The target was a DUF551 domain-containing protein.

Target sequence: MNVLEKILEEIKDHTIEFESFGMCDDYVSVGWIKEIIRSHMDDVADNNDGWIPVEEKLPEGKGWYQCTCSNKEIWNDDIVRDLYYYPEIKEFVDNIRYEANGLKDIEKYYWTKYVTAWQPLPEPYKEK

Starting minibinder: SEQERRIRELQARLERLQAQGGDPQEVQFLQDNLRNILDNVQKVQREPDPEEARERRERLEEPIDFQRDEVEDLEEVHRRRQAAARGQ

Co-folded model of the target and the binder:
């Protein structure tokens, strides 16, 4: 359930139904709406399109992830790279080059020290 | 400086690799990285605070080593492609 759906569900939980002139209207106080939104603002403000900081948590599964990579001595602006995560060693790896080297010397391909955030790859586009 | 010399050597290796048919996108990525690292090494040479200069010089070691490893890997990939093209 995304943050917007959580907010809507909480608003519904604090909504009072009133009937007036044969119509049924839902009412919720502005104070409750503000409190509900404020309680989720950190999630909205910190959730920059699904990015998860590595200090918050690491990926649970082996696989490819989009990674924000940072080092001010190498890059003026942070870059984004697809990297492969190995949970057993807790490393983000340039797996394309690792495989091109015959799966040898994996530690040469660690990018973990540059990764500040990650997110799952987007789902493929679905046509109707 | 010693850091500057190391960076310029890596740039020269990348120029040779590109001339030998290495992947131009990979070469350009590493050249851009090296250019930025070189600018930062030159800023350290102009830093008037000797403690700040020393600390930043130390931080620059790992980025330089990382680019060296990337250049070596790209050279190895290219050598394998050339050997495969000759049927060897």
């Amino acid at each position: 359930m995304n943050v917007l759906e959580k907010i809507l569900e909480e608003i519904k939980d604090h909504t009072i139904e009133f009937e007036s002139f044969g119509m049924c209207d839902d009412y919720v106080s502005v104070g409750w709406i503000k409190e509900i939104i404020r309680s989720h603002m950190d999630d909205v403000a910190d959730n920059n399109d699904g990015w998860i900081p590595v200090e918050e948590k690491l990926p649970e599964g082996k696989g490819w992830y989009q990674c924000t990579c940072s080092n001010k001595e190498i890059w003026n602006d942070d870059i984004v790279r697809d990297l492969y995560y190995y949970p057993e060693i807790k490393e983000f790896v340039d797996n394309i080059r690792y495989e091109a080297n015959g799966l040898k010397d994996i530690e040469k391909y660690y990018w973990t020290k540059y990764v500040t955030a990650w997110q799952p790859l987007p789902e493929p586009y679905k046509e109707k | 400086s010693e850091q500057e010399r190391r960076i310029r050597e890596l740039q020269a290796r990348l120029e040779r690799l590109q001339a030998q048919g290495g992947d131009p996108q990979e070469v350009q990525f590493l050249q851009d990285n090296l250019r930025n690292i070189l600018d930062n090494v030159q800023k350290v040479q102009r830093e008037p605070d000797p403690e700040e200069a020393r600390e930043r010089r130390e931080r620059l070691e790992e980025p330089i080593d990382f680019q060296r490893d990337e250049v070596e890997d790209l050279e190895e990939v290219h050598r394998r492609r050339q050997a495969a093209a000759r049927g060897q």

Every structure and binding outcome here was predicted by computer, and none was measured in an assay.

The first design, Arg59Asn/Glu62Tyr on the binder's third helix, scored far below the starting sequence, which remained the reference. Arg59 had formed a salt bridge with target Glu73, while Glu62 had paired with target Lys113 and hydrogen-bonded to target Tyr114. The variant could not be placed reliably on the target. Losing both charge pairs was a plausible cause, though their effects could not be separated.

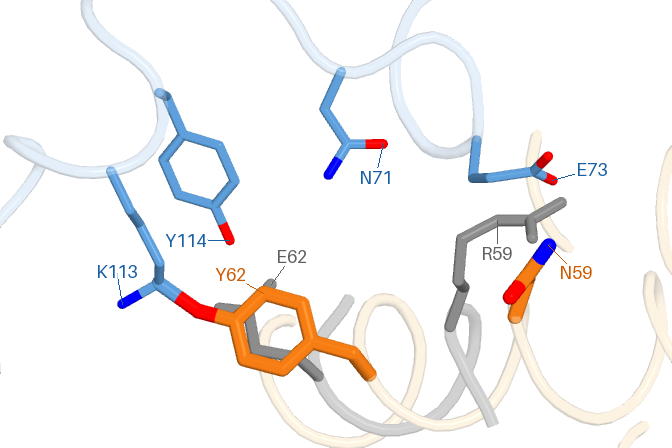
Arg59Asn/Glu62Tyr, with old side chains in gray, new ones in orange, and target Asn71, Glu73, Lys113 and Tyr114 in blue. Throughout, dashed lines are the polar contacts of just the one model drawn; a bond that most other predictions lack is treated as absent in the text.

Arg56Asn/Val77Asp, on the same helix, was computed to be strongly unfavorable. Arg56 had also made a salt bridge to target Glu73, whereas Val77 had only grazed target Ala100. No trustworthy complex emerged, perhaps because a short, neutral asparagine could not stand in for arginine beside an acidic loop residue.

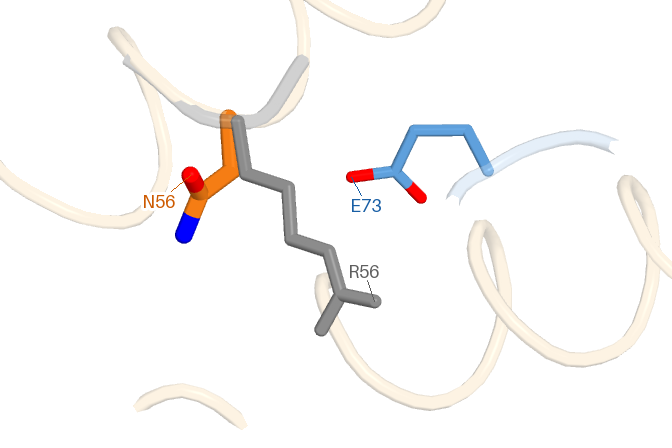
Arg56Asn near target Glu73, with the variant laid onto the earlier design's pose.

With Asn33Ser/Phe66Tyr, the binder scored far below the reference. Asn33, on the second helix, had rested against target Ile74 and hydrogen-bonded to target Trp75. Phe66, on the third, had nestled against the target's aromatic Trp111 and Tyr114. The new binding mode was uncertain: serine may have been too short, or tyrosine's hydroxyl may have fitted poorly among the rings.

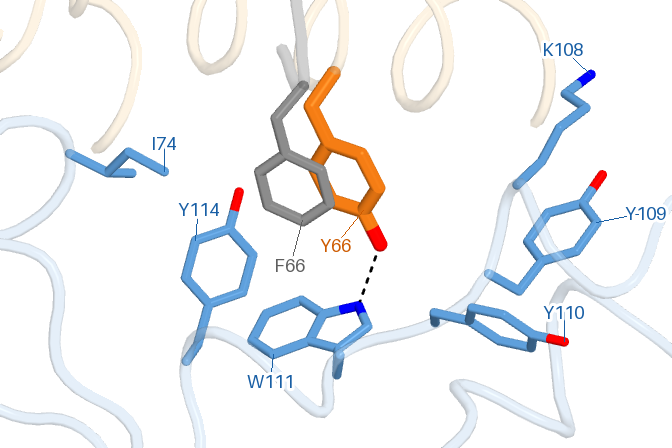
Phe66Tyr among target residues including Ile74, Trp111 and Tyr114.

The single replacement Glu70Gln, on the third helix, was computed to be favorable and became the reference. The glutamate had formed a salt bridge with target Arg97, but it also lay near the negative charge of target Asp94. Glutamine lay against Arg97 and hydrogen-bonded to it. A neutral side chain of the same length probably relieved the repulsion while preserving a useful contact.

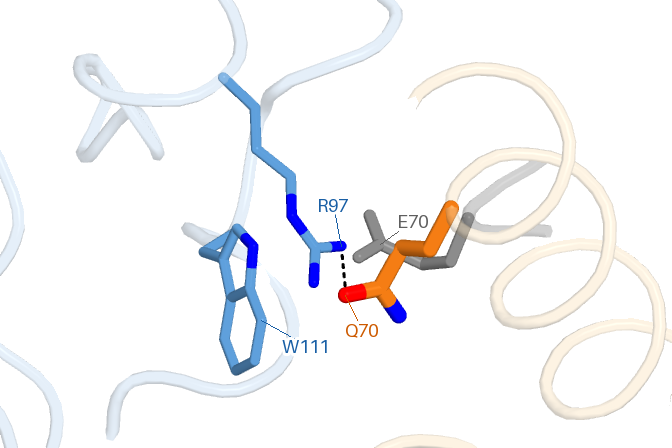
Glu70Gln beside target Arg97 and Trp111.

Next came Ile37Lys/Arg80Tyr, which scored far below the new reference. Ile37, on the second helix, had made a hydrophobic contact with target Ile74. Arg80, late in the third, had hydrogen-bonded to target Asn101 and the backbone of target Ala100. The prediction gave no dependable arrangement. Either a charge beside a nonpolar residue or the loss of arginine's hydrogen bonds could have been responsible.

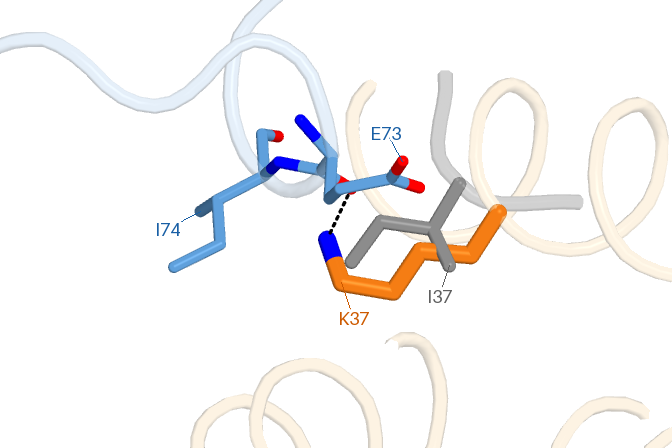
Ile37Lys next to target Glu73 and Ile74.

Glu26Gln/Pro63Leu was computed to be highly unfavorable. On the second helix, Glu26 had made a salt bridge with target Arg97, but glutamine found no lasting partner. Pro63, on the third, had touched target Ile74, and the larger leucine also reached target Asn71, Glu73 and Tyr114. Binder Asn36 and Asn40 gained packing nearby, yet Asn40 lost a hydrogen bond to target Glu73, and binder Phe29 came away from target Arg81 and Trp111. The missing charge, the added bulk or both may have shifted the binder.

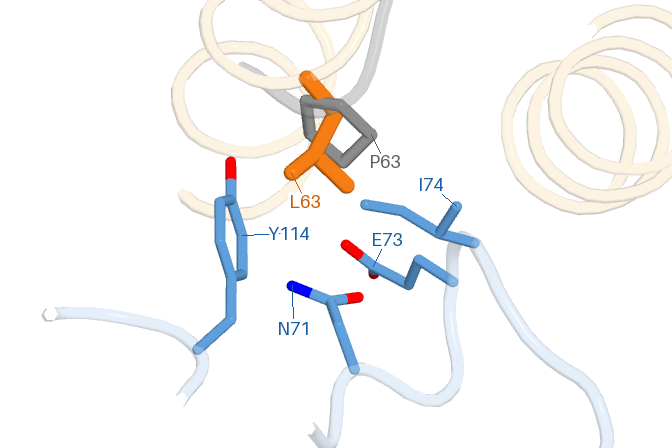
Pro63Leu with target Asn71, Glu73, Ile74 and Tyr114.

Shortening two side chains with Glu62Asp/Gln70Asn gave a design that scored far below the reference. Asn70 kept glutamine's contacts with target Arg97. Asp62 retained the salt bridge to target Lys113 but lost the packing against it and the hydrogen bond to target Tyr114. Target Glu73 also lost its salt bridge with binder Arg59 and its packing with binder Arg56. Keeping the same chemical groups was apparently not enough when their reach changed.

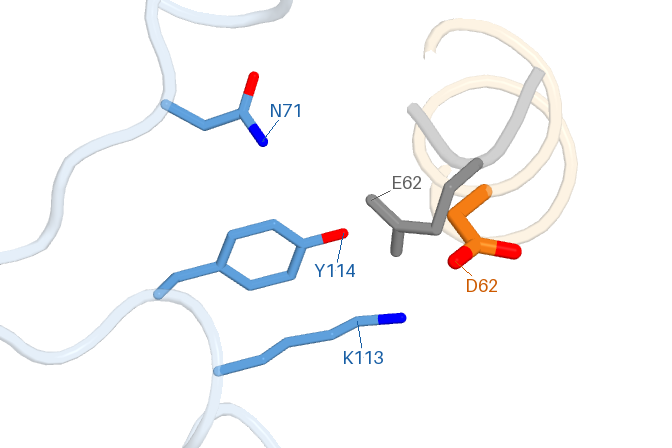
Glu62Asp near target Asn71, Lys113 and Tyr114.

Glu76Asn, on the third helix, scored about level with the reference and was not carried forward. Both side chains merely brushed target Asn101, which suggested that little depended on this position at that stage.

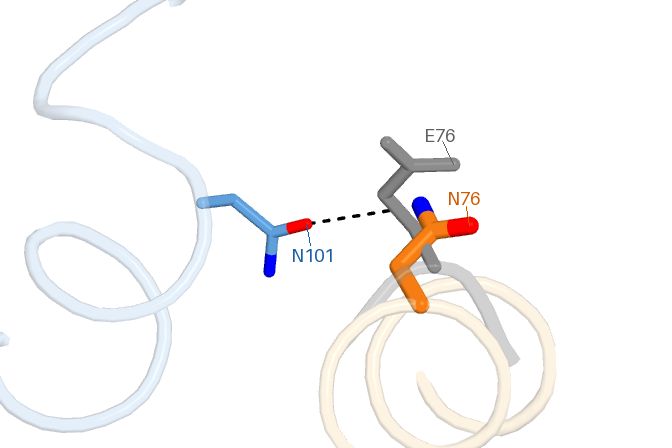
Glu76Asn beside target Asn101.

On its own, Arg59Gln was computed to be unfavorable. The salt bridge to target Glu73 gave way to a glancing contact, and binder Arg56 stopped packing against that same glutamate. This design isolated the value of Arg59, which likely came from a long, positive side chain meeting the target's acid.

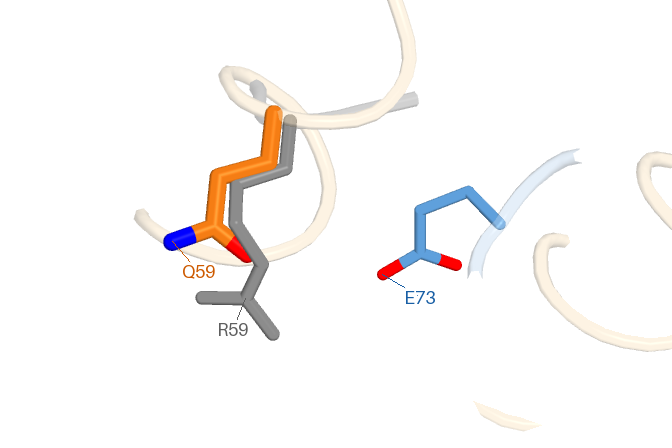
Arg59Gln next to target Glu73.

The design carrying Leu30Ile/Phe66Gln scored far below the reference. Leu30, on the second helix, had only skimmed target Arg97, and isoleucine made no consistent contact. Gln66 still met target Tyr114 but no longer reached target Trp111, which also lost its contact with binder Phe29. Removing a phenyl ring from this aromatic patch seemed the likelier cause, although neither replacement was tested alone.

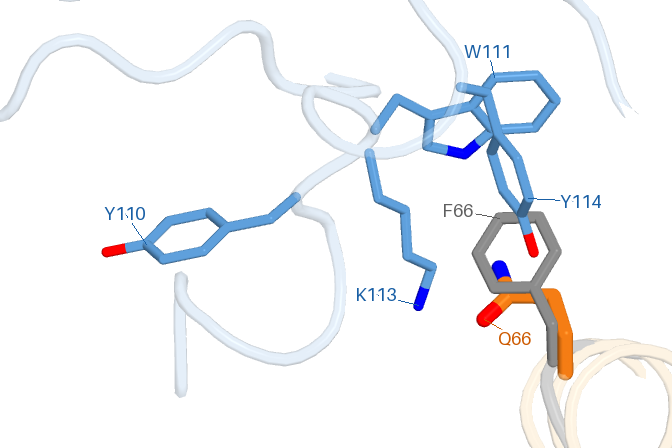
Phe66Gln with target Tyr110, Trp111, Lys113 and Tyr114.

Glu26Asp/Asp69Asn scored above the reference, and both replacements were carried forward alongside Gln70. Asp26 preserved the salt bridge with target Arg97, while position 69, on the third helix, had no stable target contact before or after. The contacts did not explain the gain.

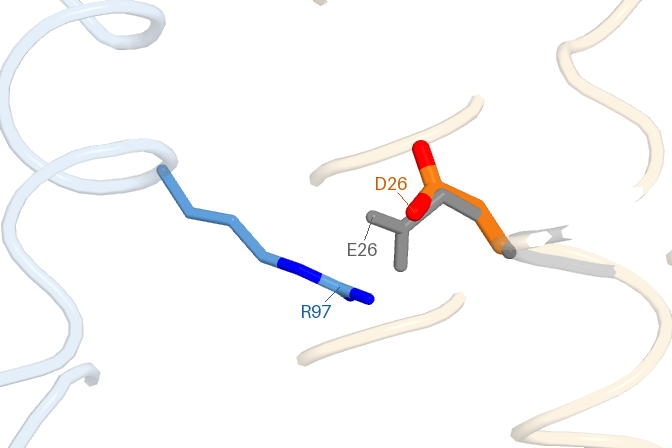
Glu26Asp beside target Arg97.

Ile7Val/Pro63Ala was computed to be roughly neutral, leaving the reference unchanged. Position 7, on the first helix, did not engage the target with either residue, and alanine sat against target Ile74 as proline had. Binder Glu62 lost its packing with target Lys113 and its hydrogen bond to target Tyr114, and binder Gln70 lost its hydrogen bond to target Arg97. Those particular contacts therefore seemed dispensable here.

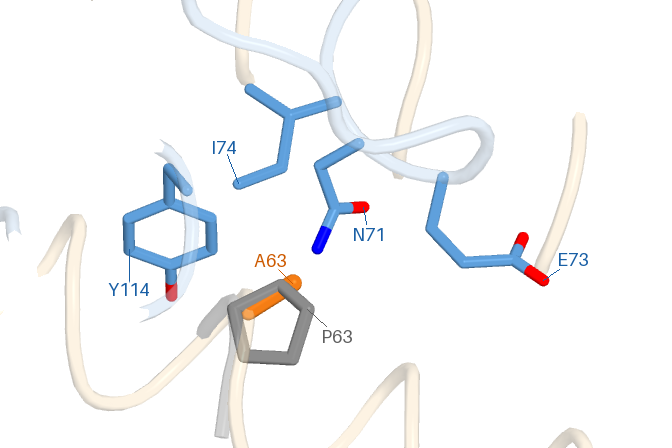
Pro63Ala among target Asn71, Glu73, Ile74 and Tyr114.

The pair Gln25Arg/Asp73Ala was computed to be favorable, and this design became the reference. Position 25, on the second helix, had no persistent target partner in either form. On the third helix, binder Asp73 had touched and hydrogen-bonded to target Tyr109. Alanine gave up that bond, fitted against target Arg97 and Tyr109, and made a backbone hydrogen bond to target Asn101.

Other contacts shifted too. Binder Glu76 and the backbone of Val77 engaged target Asn101, and binder Asn33 gained packing with target Trp75. Meanwhile, binder Val77 and Arg80 lost contacts with target Ala100, and Gln70 lost its hydrogen bond to target Arg97. The small alanine may have let the helix settle closer, though a contribution from Arg25 could not be excluded.

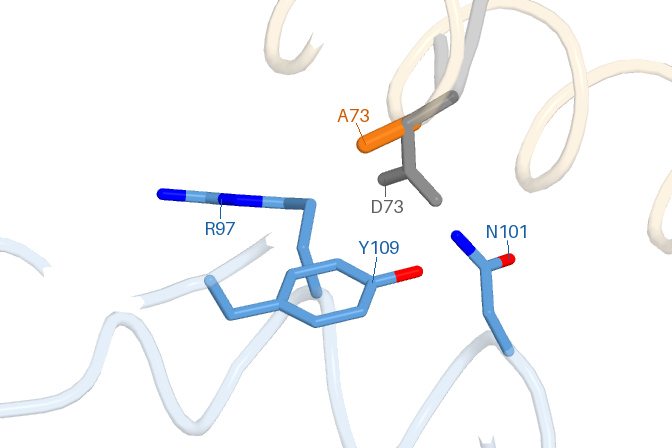
Asp73Ala with target Arg97, Asn101 and Tyr109.

Against this reference, Glu62Asn/Gln67Ala was computed to be strongly unfavorable. Glu62 had lain against target Lys113 and Tyr114, hydrogen-bonding to the latter, while Gln67, on the same helix, had only a marginal contact with target Ile74. No reliable binding mode was found. Like the earlier replacements at position 62, this pointed to a preference for glutamate, but each had come with a second change.

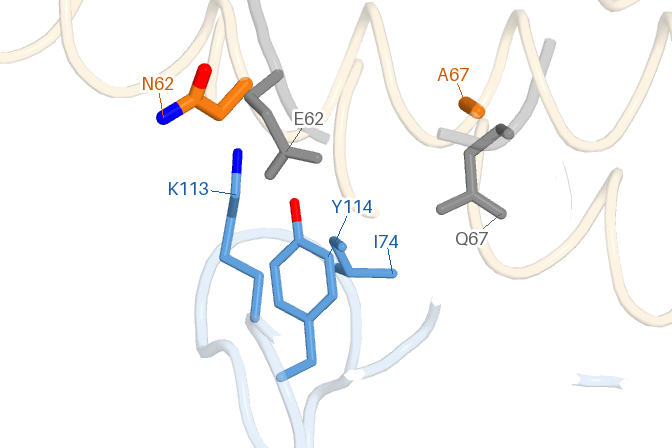
Glu62Asn/Gln67Ala near target Ile74, Lys113 and Tyr114.

Introducing two aromatic residues through Asp26Tyr/Leu74Trp produced a design that scored below the reference. Tyr26 leaned on target Arg97 in place of the salt bridge, and Trp74, on the binder's third helix, touched that arginine as leucine had. Binder Val77 gained packing with target Ala100 and Asn101, but the backbone hydrogen bonds from binder Ala73 and Val77 to Asn101 disappeared. The extra packing apparently did not repay the lost polar interactions.

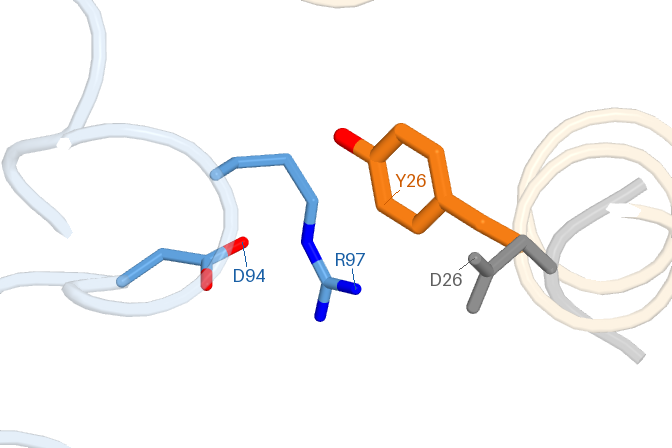
Asp26Tyr beside target Asp94 and Arg97.

Asp26Ser/Gln70Ala scored far below the reference. Asp26 had supplied the salt bridge to target Arg97, whereas Gln70 by then only grazed target Trp111. The variant's position on the target was uncertain. Loss of the acid was a reasonable suspect, since every design without one at position 26 had fared worse, although always with another replacement present.

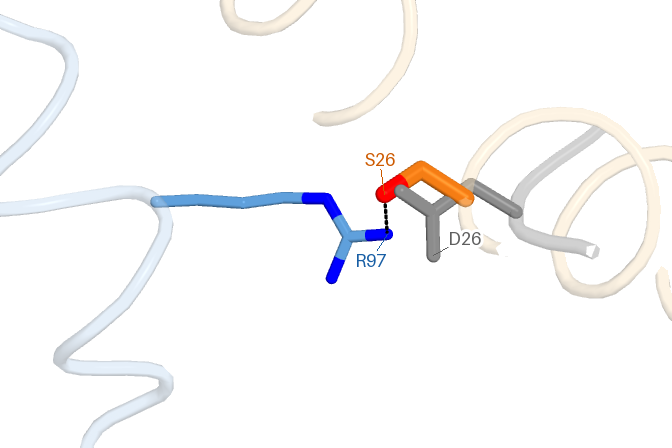
Asp26Ser next to target Arg97.

The best design overall carried Gln25Arg/Glu26Asp/Asp69Asn/Glu70Gln/Asp73Ala. It scored far above the starting minibinder, and its interface was predicted with confidence.

Final sequence: SEQERRIRELQARLERLQAQGGDPRDVQFLQDNLRNILDNVQKVQREPDPEEARERRERLEEPIDFQRNQVEALEEVHRRRQAAARGQ

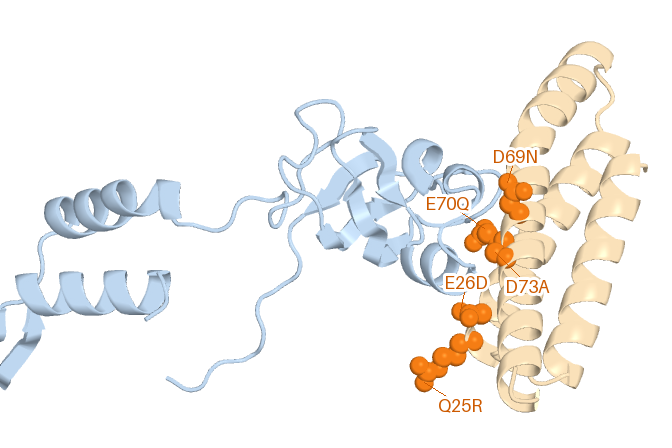
The whole final complex, with the target in pale blue, the binder in pale orange and side chains that differ from the start as orange spheres.

Taken together, the predictions favored an interface carried by the binder's second and third helices, with carefully placed charges. Around target Arg97, they preferred an acid at binder position 26 and neutral glutamine at 70, where glutamate had sat close to target Asp94. Near target Glu73, they favored arginines at 56 and 59. Only Arg59 was tested alone, and its salt bridge was not among the final contacts. Glutamate at 62 remained the preferred partner for target Lys113 and Tyr114.

The favored nonpolar residues were Phe66 against target Trp111 and Tyr114, Ile37 and a compact proline or alanine at 63 against target Ile74, and a small alanine at 73 near target Arg97 and Tyr109. Binder Phe29, Leu60 and Leu74 added packing, while Asn33, Asn36, Asn40 and Arg80 supplied hydrogen bonds. With the caution that most replacements came in pairs, the predictions argued against neutralizing positions 26, 56, 59 or 62, shortening Glu62, putting polar groups at 37 or 66, and adding bulk at 63 or around target Arg97.